A protein surface that mixes exposed hydrophobic side chains with polar groups poses a chemical problem: a binder gains by covering the former, but pays for any polar group it strips of water and leaves unpaired. The site studied here, on a peptidase inhibitor family I36 protein from Streptomyces, was of this kind, and the binder was a nanobody. Every structure and outcome below was computed, and none was measured.

Target sequence: MTGKFLHSACAATVLTAGLLAGSASSASADSRYGCEWPRVCFYLTQADRNANRPTAAYQDAGYNQTLGPNSRGADSVYNSRNDDIALVRVGTSSVAVCISPNQSQGFDATITITAVRIQYEPSTCPSQLMTWPS

Starting nanobody: EVQLVESGGGVVQPGGSLRLSCAASGFTDDDPVDYWYRQAAGIERELIASIFSSGITDYVDSVKGRFTISRDNSENTMYLQMNSLRAEDTGLYYCARLVLIRGSSLIVVIYWGQGTLVTVSS

Modelled complex:
Amino acid sequence: MTGKFLHSACAATVLTAGLLAGSASSASADSRYGCEWPRVCFYLTQADRNANRPTAAYQDAGYNQTLGPNSRGADSVYNSRNDDIALVRVGTSSVAVCISPNQSQGFDATITITAVRIQYEPSTCPSQLMTWPS
Amino acid sequence: EVQLVESGGGVVQPGGSLRLSCAASGFTDDDPVDYWYRQAAGIERELIASIFSSGITDYVDSVKGRFTISRDNSENTMYLQMNSLRAEDTGLYYCARLVLIRGSSLIVVIYWGQGTLVTVSS
């Protein structure tokens, strides 16, 4: 009896939550700046970030990914993941900028970011500047 | 005002050695990454060596075993020891420093020196 009532209440709540789902805001850290879990989101300009409009996003982990025209040279990056770091390569150098879970990182106009690598470990950045893995 | 100033460039014969210096001033970041780049005529600027604040170094293949990057934190100066110089090492050598600037937001920035000329000719 309790299970049937909960199903009926859940169904009515789901219909009301269908209306409330239209009001669901992305207030959690995982969905900031228009960037939903498990993405690492790139913003070519500050205006893009202010509009919550990622210009590119990546979610595959464990290998180096070259940035395309909508992510290369982005002004900022947001990591929506909870337990995974994102490494972002600076130019052609051996330097990676490490972005911890639920953190964002800005880049001055003197910096062109060129690649991203999402890693399952470590679960947070041991240093903000690391060697770019080859 | 931050500043990077290179010195030690000059003319040297093939097989010779030079030591370049880069004096840093006005920086407040404790954890920079320092670089040497070079630029030959008609070519884009090429990264040749890097050194992390931890002392970890990296080199491009064309200079490995011949060039050594180092840093003296007490003097705020980094160096490039260049041995076994070749004609193709001729160019303008730049030091650069990558830092994080902490304010209302965290921003990665790179600063450049003016360059010092190295000429390898017989």

Residues were numbered sequentially along each chain, not by an antibody scheme. Initially, the binder's CDR3 loop paired its backbone with target Gly106 and Asp108, while CDR1, CDR2 and a framework leucine covered the target from Ser93 to Val95. All three loops also reached the stretch from target Gln128 to Thr131. Each mutant was made from, and compared with, the best design so far.

## Mutant 1: R102H

The CDR3 mutation R102H left the ranking about the same and was not kept. Arginine had hydrogen-bonded to target Gln128, which histidine only grazed, suggesting that this bond contributed little.

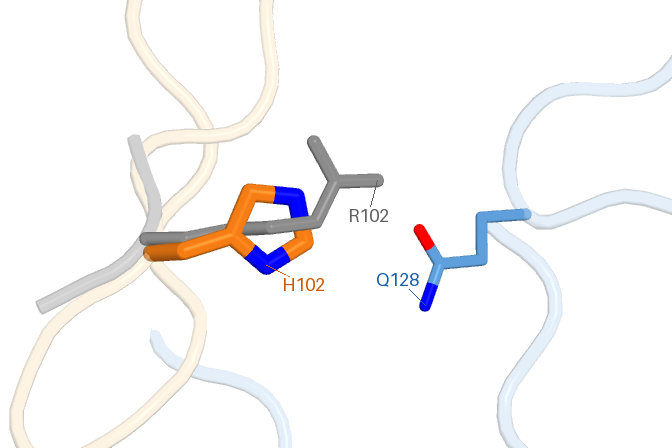
R102H beside target Gln128, with the old side chain gray, the new one orange and the target blue. Dashes in these pictures mark polar contacts in a single prediction; only those that persist from model to model count as bonds in the text.

## Mutant 2: L106P

L106P, also in CDR3, came out ahead in the prediction and was carried forward. Proline gave up leucine's packing against target Gln105 but retained the backbone hydrogen bonds to target Gln105 and Gly106. Binder Leu100 lost contact with target Leu129. The contacts did not explain the gain, although proline may have stiffened the loop in a suitable shape.

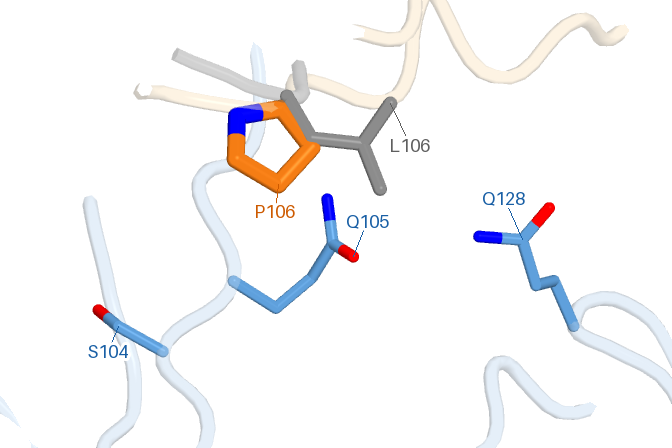
L106P with target Ser104, Gln105 and Gln128.

## Mutant 3: I107L

Predicted affinity was essentially unchanged by I107L, so isoleucine stayed. Both isomers lay against target Gly106, Phe107 and Asp108, and branching seemed unimportant at this CDR3 position.

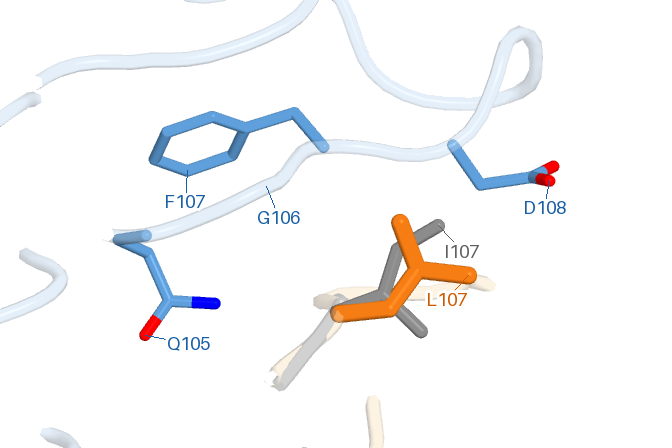
I107L with target Gln105, Gly106, Phe107 and Asp108.

## Mutant 4: D31E

D31E, in CDR1, ranked level with the best design so far and was set aside. The longer side chain kept the negative charge and, like aspartate, only brushed target Ser127 and Leu129.

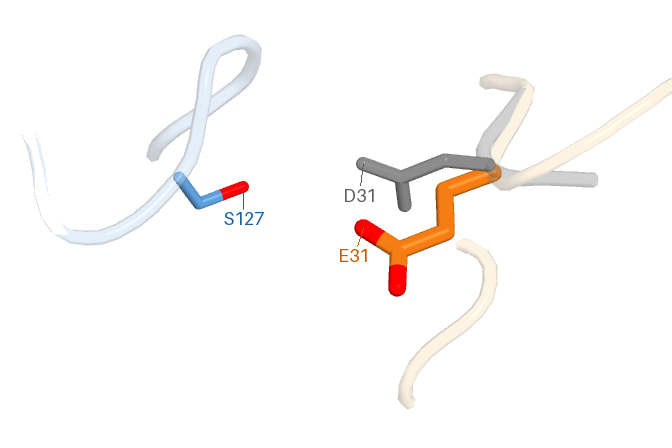
D31E beside target Ser127.

## Mutant 5: F52N and P106Y

Combining F52N in CDR2 with P106Y in CDR3 gave a far lower rank, and both were discarded. Phenylalanine had covered target Val95, Met130 and Thr131, whereas asparagine found no lasting partner. Tyrosine kept the backbone bond to target Gln105 and reached target Gln128, but no longer paired with target Gly106. Binder Leu100 replaced binder Val33 against target Leu129, and binder Arg102 lost its hydrogen bond. Lost hydrophobic cover, disrupted backbone pairing or both could have been responsible.

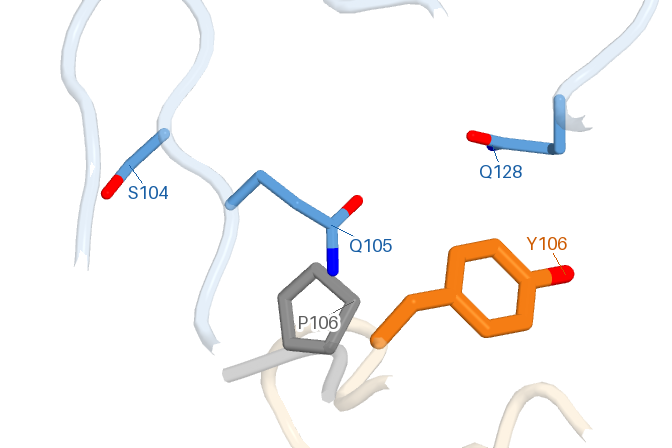
P106Y with target Ser104, Gln105 and Gln128.

## Mutant 6: I110N

I110N made no appreciable difference to the prediction and was not adopted. Asparagine preserved this CDR3 position's backbone bond to target Thr110 and its packing against target Thr110 and Ile111, while binder Leu98 also reached the latter. A hydrophobic side chain appeared unnecessary here.

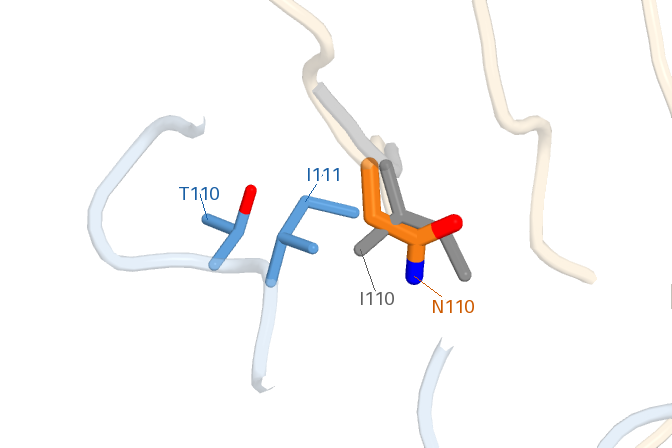
I110N with target Thr110 and Ile111.

## Mutant 7: R102T

With R102T, the design ranked about as before, and arginine remained. Threonine lost the hydrogen bond to target Gln128, and binder Val33 parted from target Leu129. As with histidine, the bond seemed dispensable.

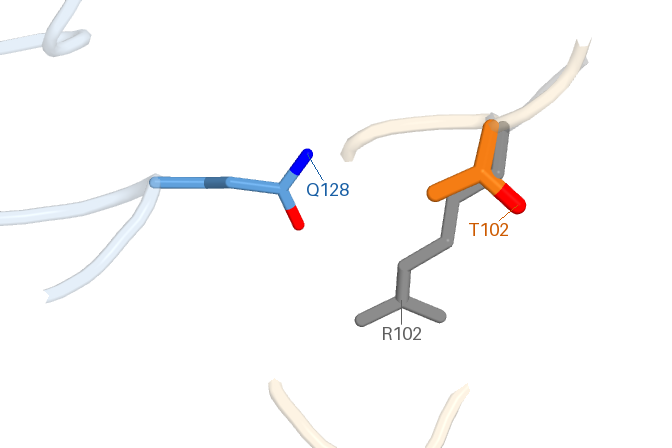
R102T beside target Gln128.

## Mutant 8: R102Q and V108A

The CDR3 double mutant carrying R102Q and V108A was expected to be a stronger binder and became the best design so far. Glutamine maintained the bond to target Gln128 without arginine's charge. Alanine kept the backbone pairing with target Gly106 and Asp108 and still touched target Phe107, but relinquished target Val97, Gln105 and Ile111. Binder Leu100 regained target Leu129, while binder Leu98 left target Val90. A smaller side chain may have let the paired backbones settle more easily, but neither mutation was tested alone.

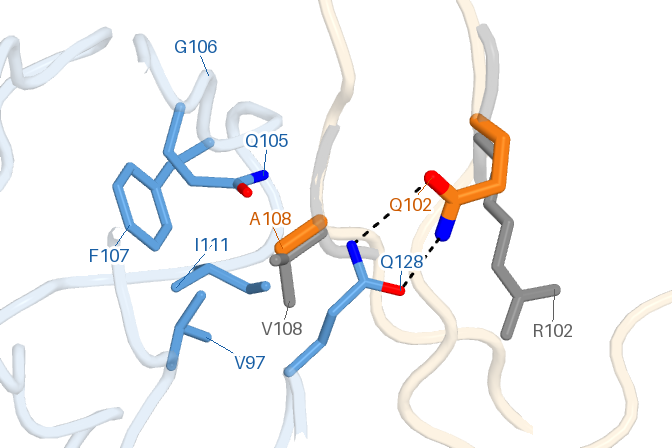
V108A and R102Q with target Val97, Gln105, Gly106, Phe107, Ile111 and Gln128.

## Mutant 9: A108Q

A108Q lowered the predicted affinity, so alanine was retained. Glutamine preserved the backbone pairing and restored contact with target Val97 and Gln105, but binder Leu100 lost target Leu129 and binder Gln102 lost its bond to target Gln128. Fitting a long polar side chain into these partly hydrophobic surroundings probably disturbed the rest of the loop.

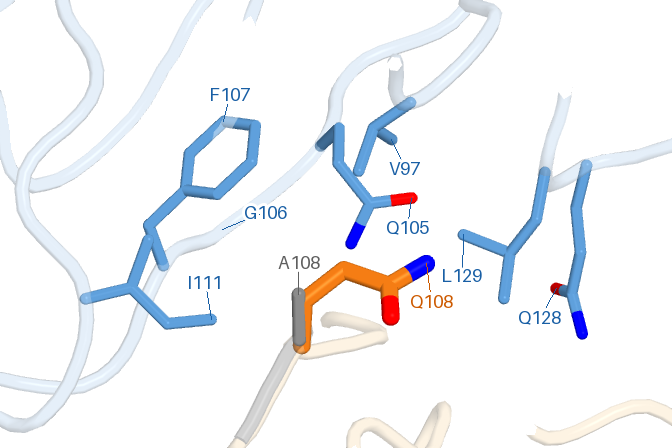
A108Q with target Val97, Gln105, Gly106, Phe107, Ile111, Gln128 and Leu129.

## Mutant 10: V33L

The CDR1 mutant V33L ranked worse and was dropped. Valine had touched both target Val95 and Leu129, whereas leucine met only the former, although binder Leu98 recovered target Val90. Since both side chains are hydrophobic, size or shape was the likelier cause.

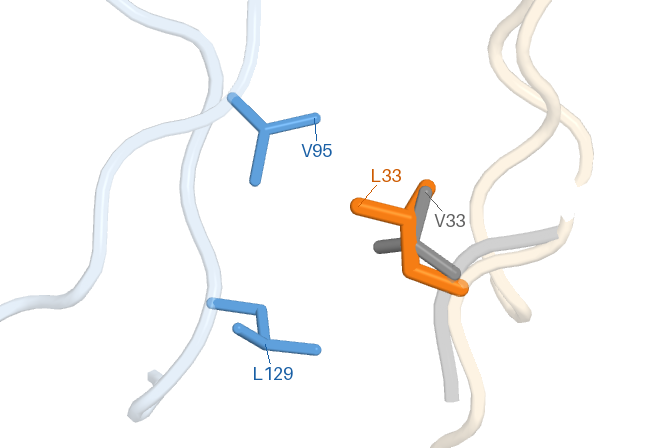
V33L with target Val95 and Leu129.

## Mutant 11: P32Y

P32Y, at the neighboring CDR1 position, ranked higher and was kept. Tyrosine, like proline, made only marginal contact with target Leu129, and binder Phe52 lost contact with target Thr131. Neither observation accounted for the improvement; a change in the loop's conformational preferences was one possibility.

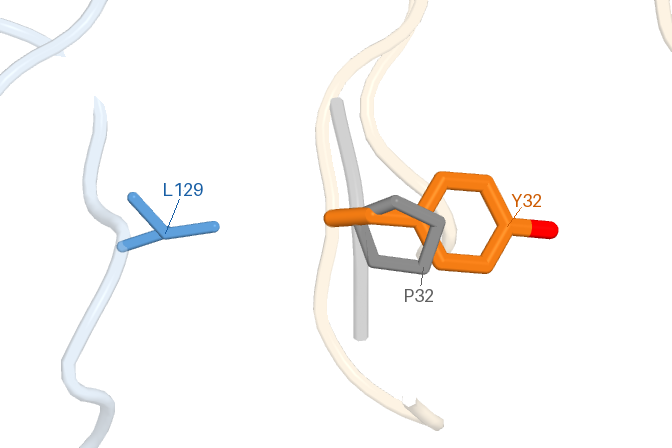
P32Y beside target Leu129.

## Mutant 12: F52Q

F52Q came out roughly even in the prediction, and phenylalanine stayed. Glutamine remained against target Val95 and exchanged packing on target Leu129 and Met130 for a hydrogen bond to target Thr131. Binder Asp31, Leu98 and Pro106 lost interactions with target Ser127, Leu129 and Gln105, respectively. The new bond may have offset these losses, and an aromatic ring was apparently not essential.

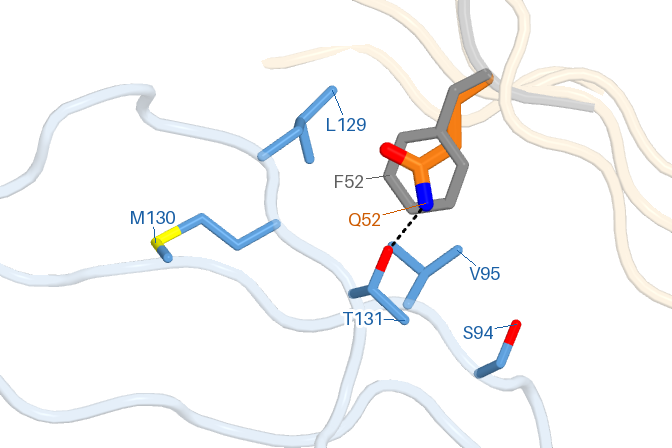
F52Q with target Ser94, Val95, Leu129, Met130 and Thr131.

## Mutant 13: I110N

In the newer background, I110N again scarcely moved the ranking and was not retained. Asparagine kept the backbone bond to target Thr110 and the contact with target Ile111, and added a side-chain bond to that threonine's backbone. Binder Leu98 gained target Val90 as binder Leu100 lost target Val97. The extra bond perhaps only repaid the cost of desolvating the amide.

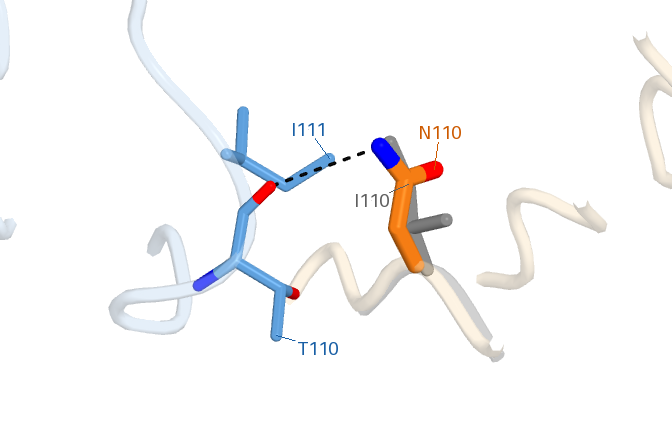
I110N alongside target Thr110 and Ile111.

## Mutant 14: L100Q

The CDR3 mutant L100Q was expected to bind about as well as its parent and was set aside. Leucine had rested against target Val97, Gln128 and Leu129. Of these, glutamine kept only Gln128, but it hydrogen-bonded to target Gln105, while binder Leu98 lost target Ile111. Polar contact seemed to compensate for hydrophobic contact.

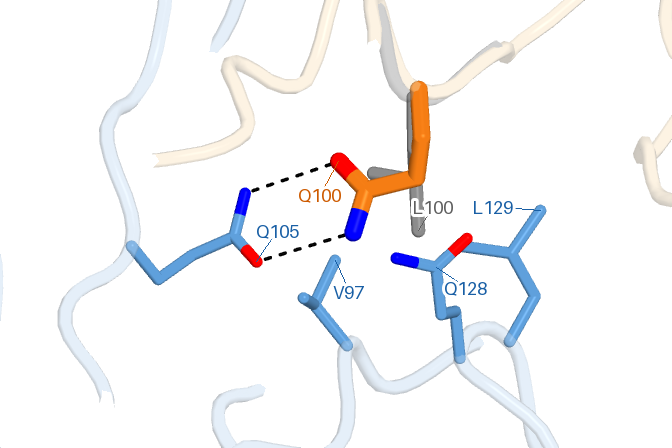
L100Q with target Val97, Gln105, Gln128 and Leu129.

## Mutant 15: I107T

I107T produced no clear change in rank and was not carried forward. Threonine met target Gly106, Phe107 and Asp108 as isoleucine had. Binder Ser105 gained a bond to the backbone of target Ser104, and binder Leu100 lost target Val97. Together with I107L, this suggested a tolerant position.

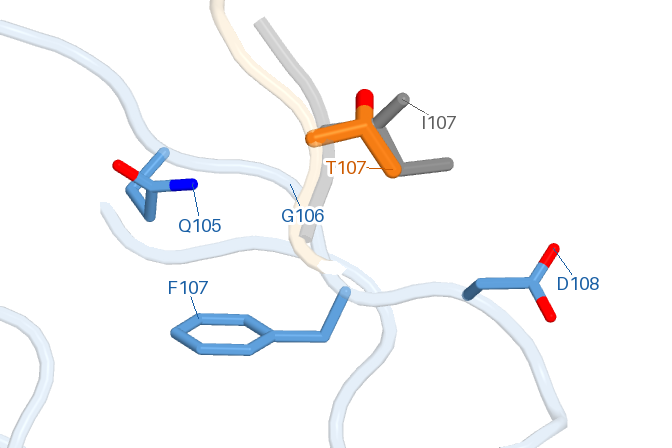
I107T with target Gln105, Gly106, Phe107 and Asp108.

## Mutant 16: L98D

L98D, in CDR3, came out far behind in the prediction and was rejected. Leucine had bridged target Ile111 and Leu129; aspartate hydrogen-bonded to target Thr110 but lay near the like-charged target Asp108. The nanobody shifted: its Val33 and Tyr35 left target Val95, the tyrosine moving to target Thr110, and its Asp31 traded a bond to target Ser127 for contact with target Gln128. Charge repulsion and lost hydrophobic packing probably both contributed.

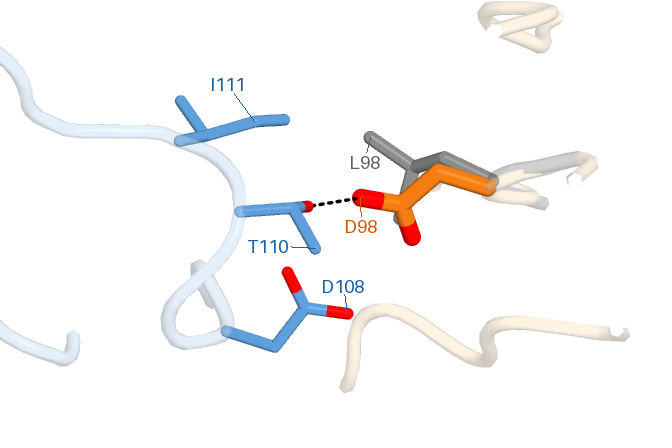
L98D, with the old binder superimposed on the new pose, beside target Asp108, Thr110 and Ile111.

## The resulting design

The best design overall was mutant 11, carrying P32Y, R102Q, L106P and V108A. It ranked far better than the starting nanobody, and its interface was predicted with confidence.

Final sequence: EVQLVESGGGVVQPGGSLRLSCAASGFTDDDYVDYWYRQAAGIERELIASIFSSGITDYVDSVKGRFTISRDNSENTMYLQMNSLRAEDTGLYYCARLVLIQGSSPIAVIYWGQGTLVTVSS

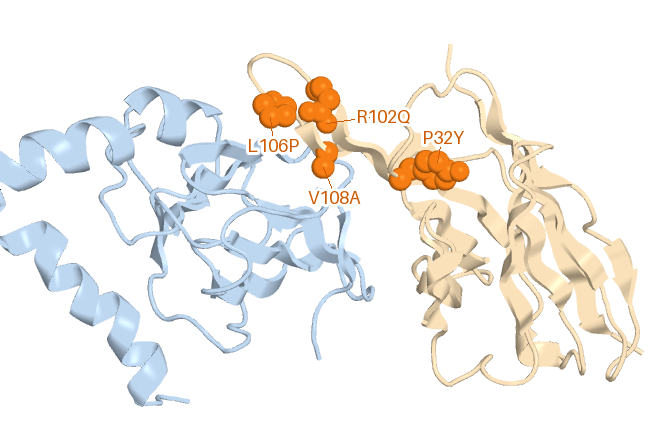
The whole final complex, with the target pale blue, the binder pale orange and side chains that differ from the start as orange spheres.

The predictions favored a binder whose CDR3 backbone, at positions 106, 108 and 110, hydrogen-bonded along the target from Gln105 to Thr110. Proline suited binder position 106, and a small alanine suited 108, although its advantage over valine was seen only together with R102Q. Beside this pairing, binder Val33, Tyr35, Phe52, Leu98 and Leu100 covered the hydrophobic surface around target Val95, Val97, Ile111 and Leu129. Compact valine was preferred at binder position 33 and nonpolar leucine at 98, while 52 accepted phenylalanine or glutamine, both of which reached target Val95. Tyrosine was favored at binder position 32 despite little direct contact.

Binder positions 31, 100, 102, 107 and 110 tolerated the single mutations tried, and new side-chain hydrogen bonds brought no evident gain. The changes to avoid, according to the predictions, were a negative charge at binder position 98, a long polar side chain at 108, the larger leucine at 33, and the combination of asparagine at 52 with tyrosine at 106.